# Redesigning a nanobody against a ketosteroid isomerase homolog, round by round

The target is the ketosteroid isomerase homolog from Alphaproteobacteria, possibly one domain of it.

Target sequence: MSDIAELEAAENARCNALMNNDVDGLAAMLADDLAHVHLNGNVDGKDAYLAGVRDRFRFLSVRRDNLQIRVIGDTAVMIGDLIQQTRTLETNTDFDIKAVTTQVWARQNGKWTLNTCHNALPA

Starting design, a nanobody, numbered like the target in plain sequence order: QVQLVESGGGLVQAGGSLRLSCAASGFTFNPIELAWYRQAPGKEREWVAAILAFKDDAKYADSVKGRFTISRDNAKNTVYLQMNSLKPEDTAVYYCYVGSRGDYWGQGTQVTVSA

The predicted pose of the binder on its target:
Amino acid sequence: MSDIAELEAAENARCNALMNNDVDGLAAMLADDLAHVHLNGNVDGKDAYLAGVRDRFRFLSVRRDNLQIRVIGDTAVMIGDLIQQTRTLETNTDFDIKAVTTQVWARQNGKWTLNTCHNALPA
Amino acid sequence: QVQLVESGGGLVQAGGSLRLSCAASGFTFNPIELAWYRQAPGKEREWVAAILAFKDDAKYADSVKGRFTISRDNAKNTVYLQMNSLKPEDTAVYYCYVGSRGDYWGQGTQVTVSA
Repeated sequence: MSDIAELEAAENARCNALMNNDVDGLAAMLADDLAHVHLNGNVDGKDAYLAGVRDRFRFLSVRRDNLQIRVIGDTAVMIGDLIQQTRTLETNTDFDIKAVTTQVWARQNGKWTLNTCHNALPA
Repeated sequence: QVQLVESGGGLVQAGGSLRLSCAASGFTFNPIELAWYRQAPGKEREWVAAILAFKDDAKYADSVKGRFTISRDNAKNTVYLQMNSLKPEDTAVYYCYVGSRGDYWGQGTQVTVSA
């Protein structure tokens, strides 16, 4: 399987883990030093991000469109559309979210893990 | 540290209007979601309306849809609830909610709608 195909499969697995609320599976895909930049500008490390997935949100649908992937040695940059429906658990309200999402993946010991995820509102 | 200060409640006749305000301060992380809840005497607190803090996407309880409008002014760190066509059934204490990394509640403001 090519690096591009592996990275596409990794991102698909990440989206499925979110949709299934598989927090342990998701944690295994994330670097210990993850930086996750949310649409509101907050930056979470791995533990804070996972706590949000566990306790504050449900991801009813998560899709990536128009992915462009550039592999530079053991690093990859992935950019494309994020389209998701997110439920906030406190208010039990569903919001449709669109973003342009940039991700940096790092390969260590033959495994791609997500190091950085940056979400921006589309123009 | 986090403070939510509600204002704009009061007594109004049925069919009238009120505008509630909630001024927020002391947050170290940006809000994700802003909302209004209400609690009538002897009843559980119920959700009224919610809006995303970073996008004009608002949701409403069926009982207020078409009559109430939630909005925000990020420059003033303030969330609003415009209440029109008020009914006696809208009588309640109204609470501001801010979701961030935690859940934060205001002290409440009384709205009384007389027949």

Every structure here is a computer model, and every verdict on binding is a prediction drawn from a modelled interface, not a laboratory measurement.

1. What does G99W do to the starting design? It comes out far behind in the prediction, so the starting design stays the best so far. Gly99 sits in CDR3, the third binding loop, where it only grazes the target's Arg56. The model gives Trp99 no reliable placement, so its new contacts cannot be read. So light a contact at Gly99 does not explain so large a drop.

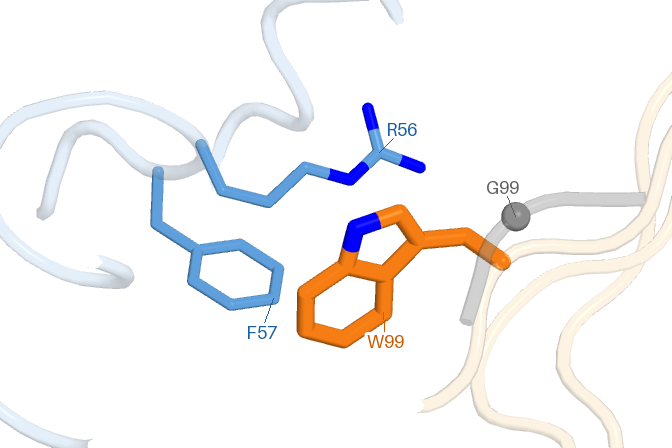
G99W, with the old side chain in gray, the new one in orange and the target's Arg56 and Phe57 in blue. Here and below, any dashes link polar atoms that lie close in one sampled model; the discussion ignores those that don't recur across predictions.

2. How does the starting design respond to L52R+S100K+R101K? The triple is a far poorer predicted binder and is set aside. In CDR2, Leu52 packs against the target's Phe95. In CDR3, the backbone of Ser100 hydrogen-bonds to Arg56, while the side chain of Arg101 hydrogen-bonds to the backbone of Val43 and forms a salt bridge, a pairing of opposite charges, with Asp44. None of the replacements is placed with confidence. Putting a charged arginine where a greasy leucine met Phe95 may hurt, but the round cannot separate the three.

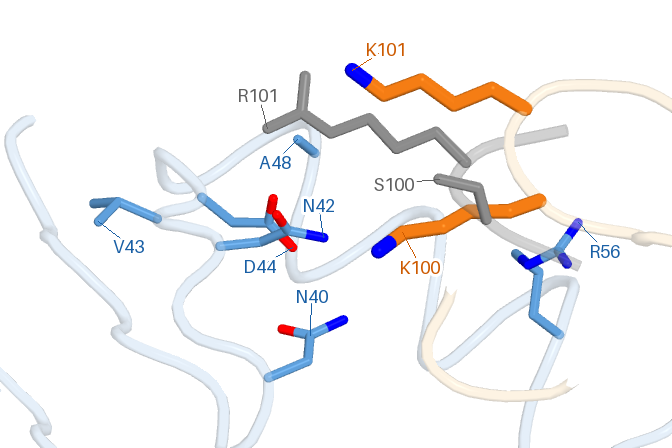
R101K and S100K laid onto the earlier design's pose, near the target's Asn40, Asn42, Val43, Asp44, Ala48 and Arg56.

3. What follows from F29L+Y97R+G99A? Again the prediction falls far behind, and the starting design remains the one to beat. Phe29 in CDR1 lightly touches the target's Asn42, and Gly99 lightly touches Arg56. Tyr97 in CDR3 does more, packing on Glu90 and Thr91. The model cannot settle where the new side chains go. Losing the aromatic ring at 97 is a possible cause, though the other two substitutions could share the blame.

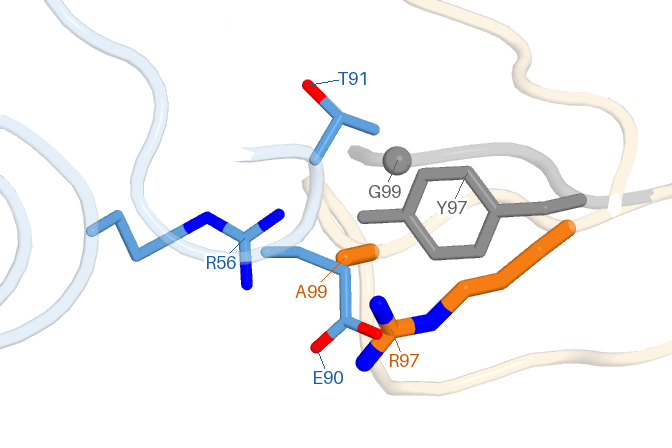
Y97R and G99A laid onto the earlier design's pose, with the target's Arg56, Glu90 and Thr91.

4. And E33T+F54H? This pair is also a far poorer predicted binder, and it is not kept. Glu33 in CDR1 hydrogen-bonds to the target's Thr88, Thr91 and Thr93, and also packs on Thr88, Thr91 and Phe95. Phe54 in CDR2 packs on Leu39 and Asn40. Neither Thr33 nor His54 gets a dependable position in the model. Threonine is shorter than glutamate and uncharged, so it may not replace that network, but the effect of F54H is not isolated.

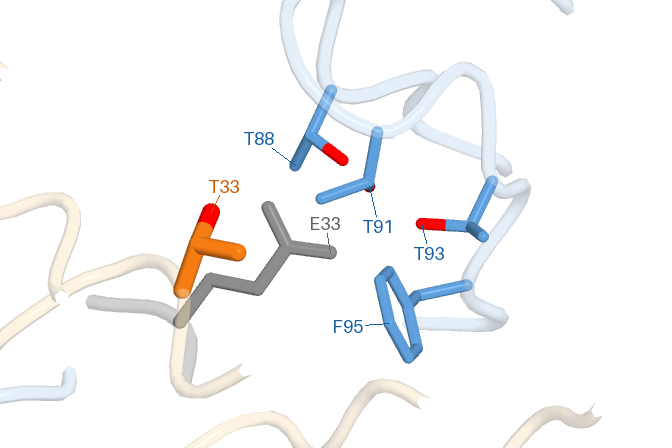
E33T laid onto the earlier design's pose, with the target's Thr88, Thr91, Thr93 and Phe95.

5. Where does A58T leave the design? Far behind in the prediction, with the starting design still the best so far. Ala58 lies in CDR2 and has no steady contact with the target, and the model offers no trustworthy pose for Thr58. The contacts therefore do not explain the result. They show only that a position away from the interface can still matter to the prediction.

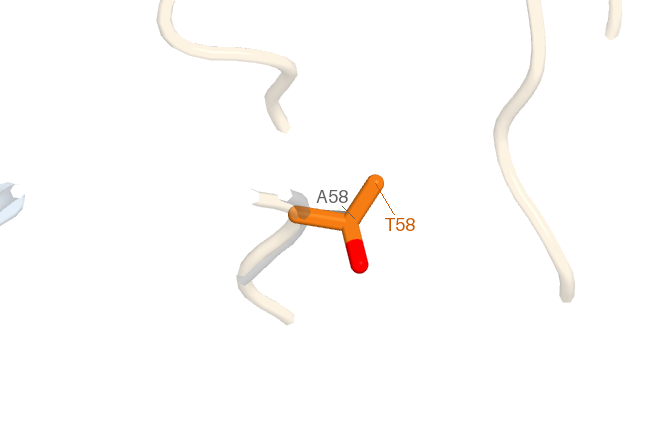
A58T laid onto the earlier design's pose, with no target residue close enough to be drawn.

6. What changes with I32F? The design comes out ahead in the prediction, and Phe32 is carried forward in the new best design so far. Ile32, in CDR1, packs on the target's Phe57 alone, whereas Phe32 packs on Arg56, Phe57 and Thr88. Elsewhere, Asp103 now packs on Glu90, while Glu33 loses its hydrogen bond to Thr93 and Trp47 its packing there. The larger aromatic side chain probably suits this patch by covering more of it.

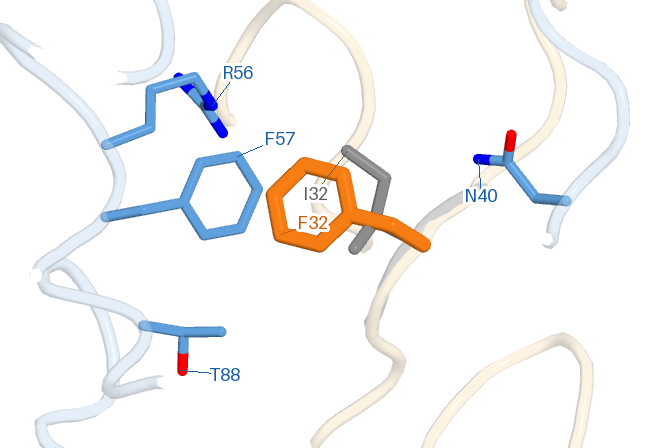
I32F, old side chain gray and new one orange, beside the target's Asn40, Arg56, Phe57 and Thr88.

7. How does N30R+R101G fare on top of Phe32? It is a far poorer predicted binder, and both substitutions are dropped. Asn30 in CDR1 packs on the target's Asn40, hydrogen-bonds to it through both backbone and side chain, and reaches Asn42 through its backbone. Arg101 holds Val43 and Asp44. The new residues have no firmly modelled contacts. Glycine has no side chain with which to pair with Asp44, a likely handicap, although N30R may contribute as well.

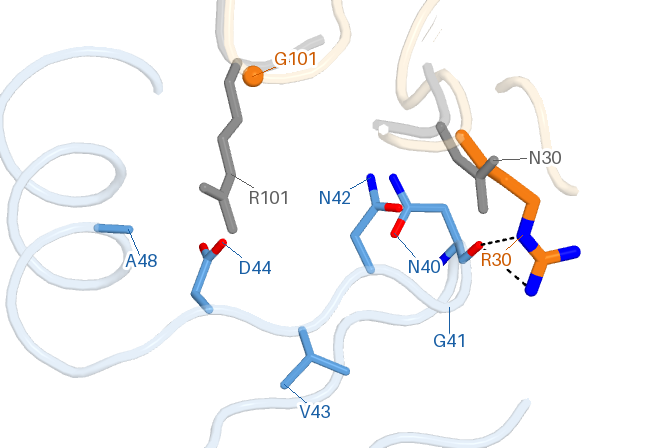
N30R and R101G, with the target's Asn40, Gly41, Asn42, Val43, Asp44 and Ala48.

8. Does G99W behave differently now that Phe32 is in place? No: it still lands far behind in the prediction, and Gly99 stays. As before, the glycine merely brushes the target's Arg56, and the tryptophan has no settled pose. Phe32 by itself does not make Trp99 acceptable to the model, and the contacts do not say why.

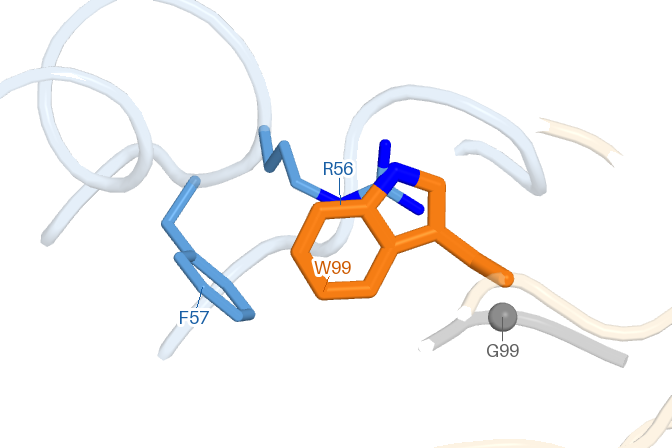
G99W laid onto the earlier design's pose, with the target's Arg56 and Phe57.

9. What is the effect of S100T? Practically none: the two designs are predicted to bind about equally well, and Ser100 is retained. The backbone of residue 100 hydrogen-bonds to the target's Arg56 with either side chain, and Phe54 picks up packing on Ile97. Threonine is a small, polar relative of serine, which fits with so little changing.

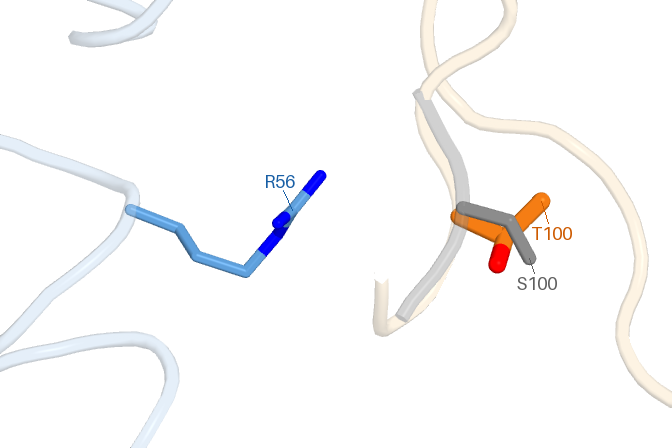
S100T, old side chain gray and new one orange, with the target's Arg56.

10. What becomes of the design with F32Q+D103H? It drops far behind in the prediction, and neither substitution is kept. Phe32 packs on the target's Arg56, Phe57 and Thr88. Asp103 in CDR3 forms a salt bridge with Arg56, though it also sits close to Glu90, which carries the same charge. The replacements lack a reliable pose. Glutamine gives up the aromatic ring and histidine the negative charge; either loss could matter, and the pair does not tell them apart.

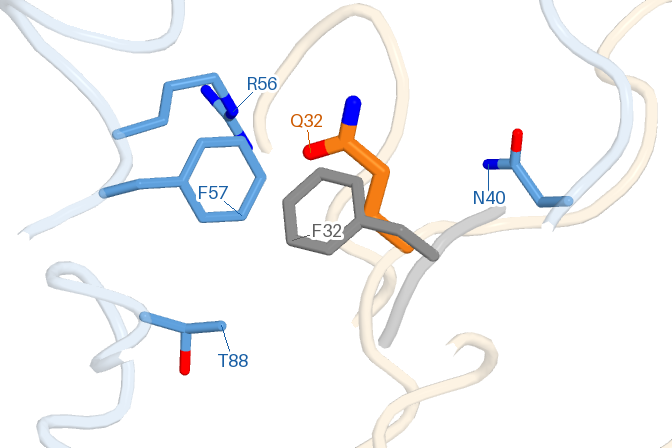
F32Q laid onto the earlier design's pose, with the target's Asn40, Arg56, Phe57 and Thr88.

11. What does P31R bring? A far poorer predicted binder, so Pro31 stays. This CDR1 residue hydrogen-bonds to the target's Asn40 through its backbone, and the model cannot place Arg31 with any assurance. Proline is unusually rigid, so swapping it may loosen the loop that presents this backbone contact.

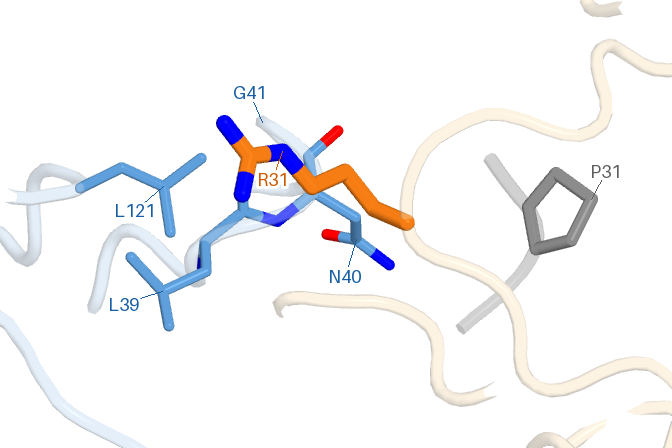
P31R laid onto the earlier design's pose, with the target's Leu39, Asn40, Gly41 and Leu121.

12. How is Y97F+G99S+R101K predicted to perform? Far worse than the best design so far, which is unchanged. Tyr97 packs on the target's Glu90 and Thr91, Gly99 grazes Arg56, and Arg101 binds Val43 and Asp44. No new contact can be read with confidence. Phe97 keeps the ring and Lys101 the positive charge, so these broad similarities do not rescue the trio. Which member does the damage stays open.

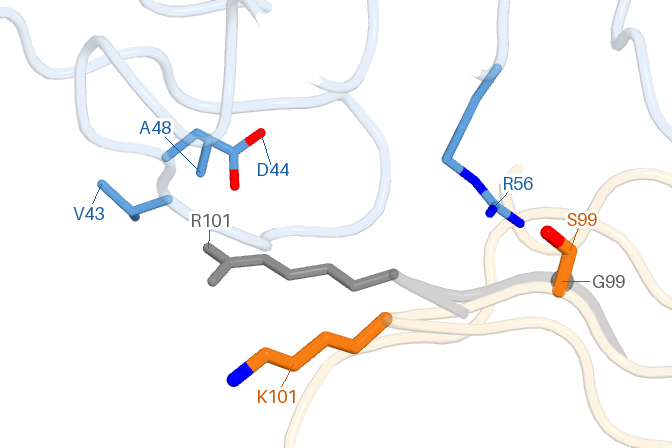
R101K and G99S laid onto the earlier design's pose, with the target's Val43, Asp44, Ala48 and Arg56.

13. What if residue 31 becomes leucine, as P31L? The prediction again falls far behind, and proline is kept. The contact at stake is the backbone hydrogen bond to the target's Asn40, and Leu31 has no secure pose from which to judge it. Leucine is uncharged, unlike arginine, yet the result is much the same. That fits the idea that proline's rigidity is what counts.

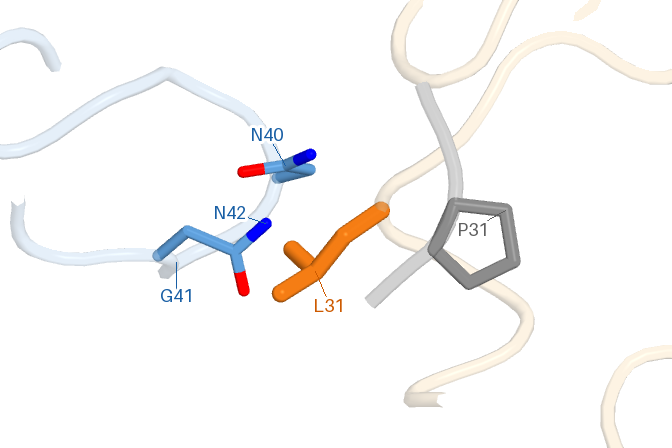
P31L laid onto the earlier design's pose, with the target's Asn40, Gly41 and Asn42.

14. What does G102N do? It comes out behind in the prediction, by a plain rather than a large margin, and is not adopted. Gly102 in CDR3 hydrogen-bonds to the target's Arg56 through its backbone; Asn102 just skims that residue. Asn30 also loses its packing on Asn40 and Asp103 its packing on Glu90, while Phe54 gains packing on Leu121. The overall loss of contact may account for the result, but which loss matters is unclear.

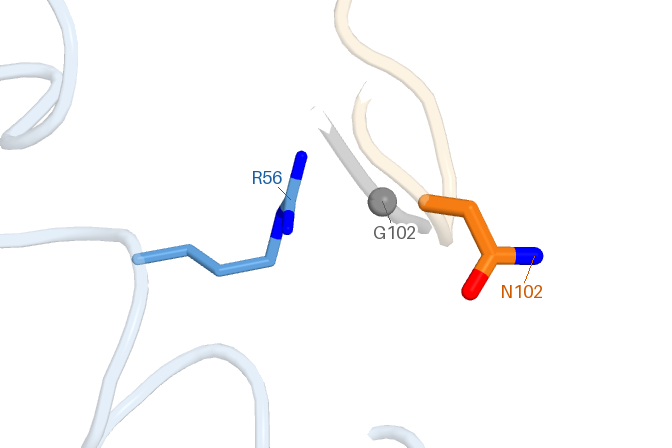
G102N, old side chain gray and new one orange, with the target's Arg56.

15. How does F29N+F54K+K55E turn out? It is a far poorer predicted binder, and all three are discarded. Phe29 packs on the target's Asn42, Phe54 packs on Leu39 and Asn40, and Lys55 in CDR2 lightly touches Asp96. The new side chains are not confidently positioned. K55E sets a negative charge near Asp96, which plausibly repels it, but the other two substitutions may be equally responsible.

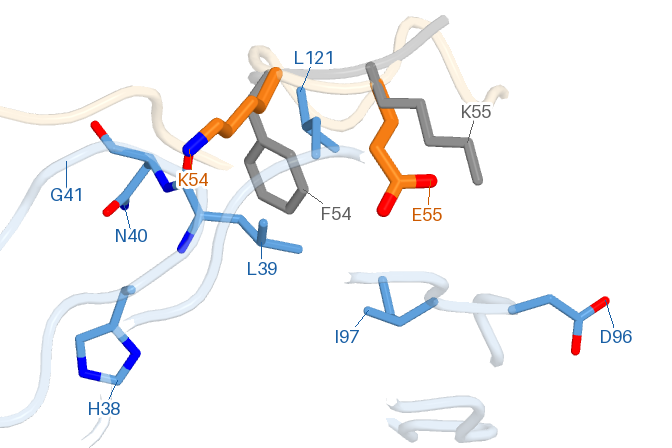
F54K and K55E laid onto the earlier design's pose, with the target's His38, Leu39, Asn40, Gly41, Asp96, Ile97 and Leu121.

16. What does D103E, which keeps the negative charge, do? It is a poorer predicted binder, plainly though not drastically, so Asp103 remains. Glu103 still packs on the target's Glu90, a residue of like charge, but no longer forms the salt bridge with Arg56. Gly102 loses its backbone hydrogen bond to Arg56 too. The longer side chain seems to keep the awkward neighbour and lose the helpful one.

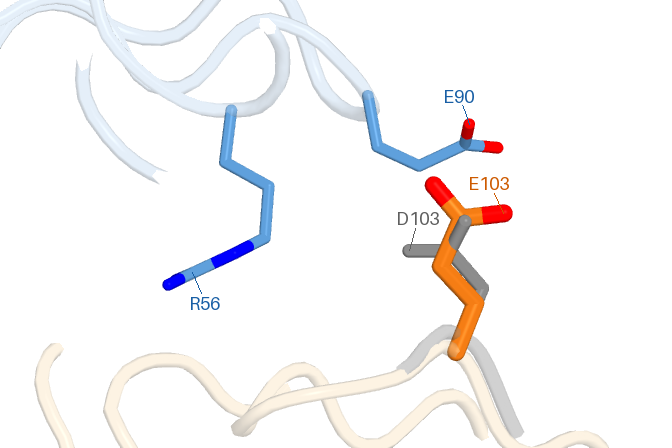
D103E, old side chain gray and new one orange, with the target's Arg56 and Glu90.

17. What happens with F29N+G102Y? The pair comes out ahead in the prediction, and Asn29 and Tyr102 join Phe32 in the best design so far. The contacts do not explain the gain. Asn29 only brushes the target's Asn42, where Phe29 packed on it, and Tyr102 lightly touches Arg56 without the backbone hydrogen bond that Gly102 made. Neither substitution can claim the credit alone.

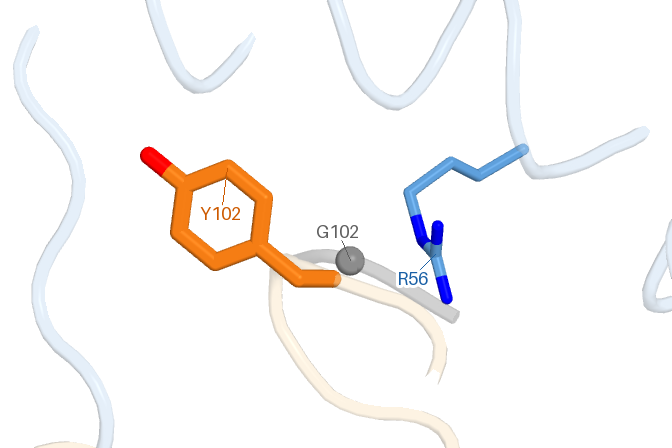
G102Y, old side chain gray and new one orange, with the target's Arg56.

18. And K55L+G99W+Y102E? This triple is a better predicted binder, and all three substitutions are carried forward. Trp99 now packs on the target's Arg56 and Phe57. Leu55 lightly touches Asp96, Ile97 and Leu121, and Glu102 still only skims Arg56. Glu33 regains its hydrogen bond to Thr93 and Trp47 its packing there, while Ala50 packs on Thr91. In exchange, Phe32 loses packing on Thr88, and Glu33 and Asp57 lose theirs on Phe95. The broad aromatic surface of Trp99 may help, but the three changes arrive together.

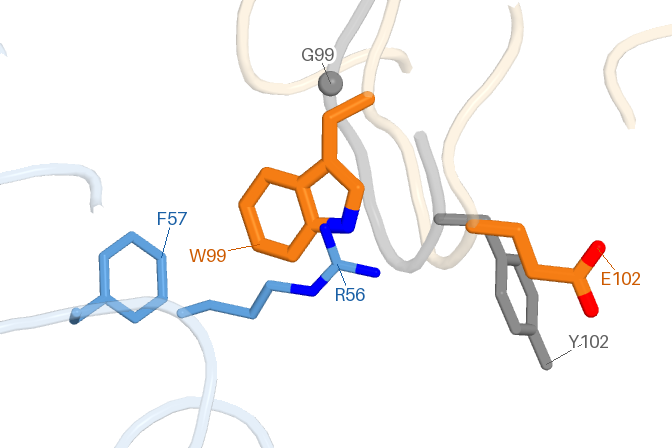
G99W and Y102E, old side chains gray and new ones orange, with the target's Arg56 and Phe57.

19. What does L55N+K59R+E102F do to that design? It comes out behind in the prediction, and none of the three is kept. Arg59 in CDR2 retains Lys59's packing on the target's Thr93 and Phe95 and its hydrogen bond to the backbone of Asp94, and adds a salt bridge with Asp96. Asn55, however, touches only Leu121, and Phe102 still barely meets Arg56. Glu33 loses its hydrogen bond to Thr93, and Trp47 its packing there. The added salt bridge evidently does not offset whatever the trio costs.

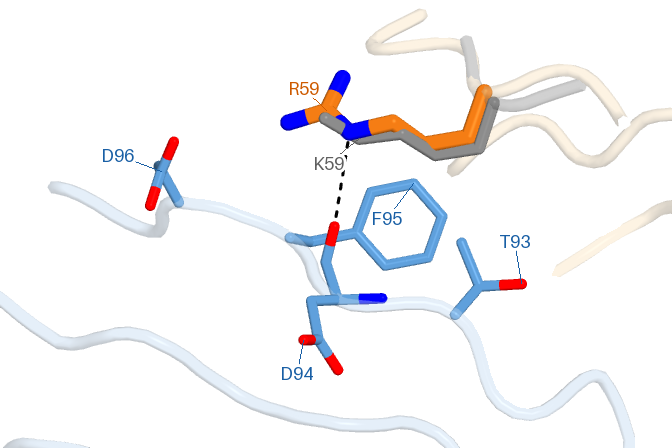
K59R, old side chain gray and new one orange, with the target's Thr93, Asp94, Phe95 and Asp96.

The overall best is therefore the design from round 18, which carries F29N+I32F+K55L+G99W+G102E relative to the start and is predicted to bind far better than it.

Final design: QVQLVESGGGLVQAGGSLRLSCAASGFTNNPFELAWYRQAPGKEREWVAAILAFLDDAKYADSVKGRFTISRDNAKNTVYLQMNSLKPEDTAVYYCYVWSREDYWGQGTQVTVSA

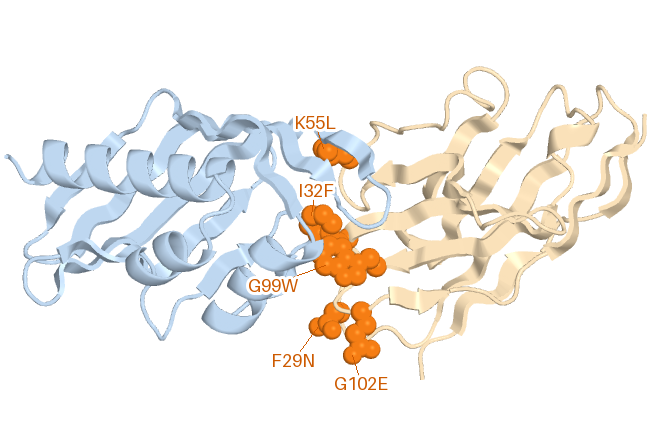
The whole final complex, target pale blue and binder pale orange, with the side chains that differ from the start as orange spheres.

What, then, does this target want from a binder? Around the target's Arg56 and Phe57, the predictions favor aromatic surface and a well-placed negative charge. Phe32 is the clearest case, since it beats isoleucine on its own. Asp103 is preferred to the longer glutamate, which loses the salt bridge with Arg56. Trp99 packs well in the final model but fails twice as a lone substitution, so it appears to depend on its companions. At 102, asparagine alone does worse than glycine, while tyrosine and then glutamate appear in winning combinations; no simple rule emerges there.

Near the target's Asn40, the predictions favor keeping Pro31, as both single replacements fail badly. Asn30 and Phe54 also make contacts there that look worth preserving, though their replacements were tried only in company. The same caution covers Arg101, which pairs with Asp44, Tyr97, which packs by Glu90, and Glu33, which hydrogen-bonds to the threonines at 88, 91 and 93. At these three, the modelled contacts call for a positive, an aromatic and an acidic side chain respectively.

Against the strand around Phe95, greasy Leu52 and the long, positive Lys59 serve the final model; arginine at 59 gains a salt bridge, yet sits in a losing trio. Leu55 belongs to the winning design, but its own share is unknown. Position 100 tolerates threonine in place of serine.

What do the predictions advise against? Replacing Pro31, lengthening Asp103, and assuming that a residue without contacts, such as Ala58, is free to change. They also caution against judging a substitution by its contact count: an added salt bridge can accompany a loss, and a gain can arrive with fewer visible contacts.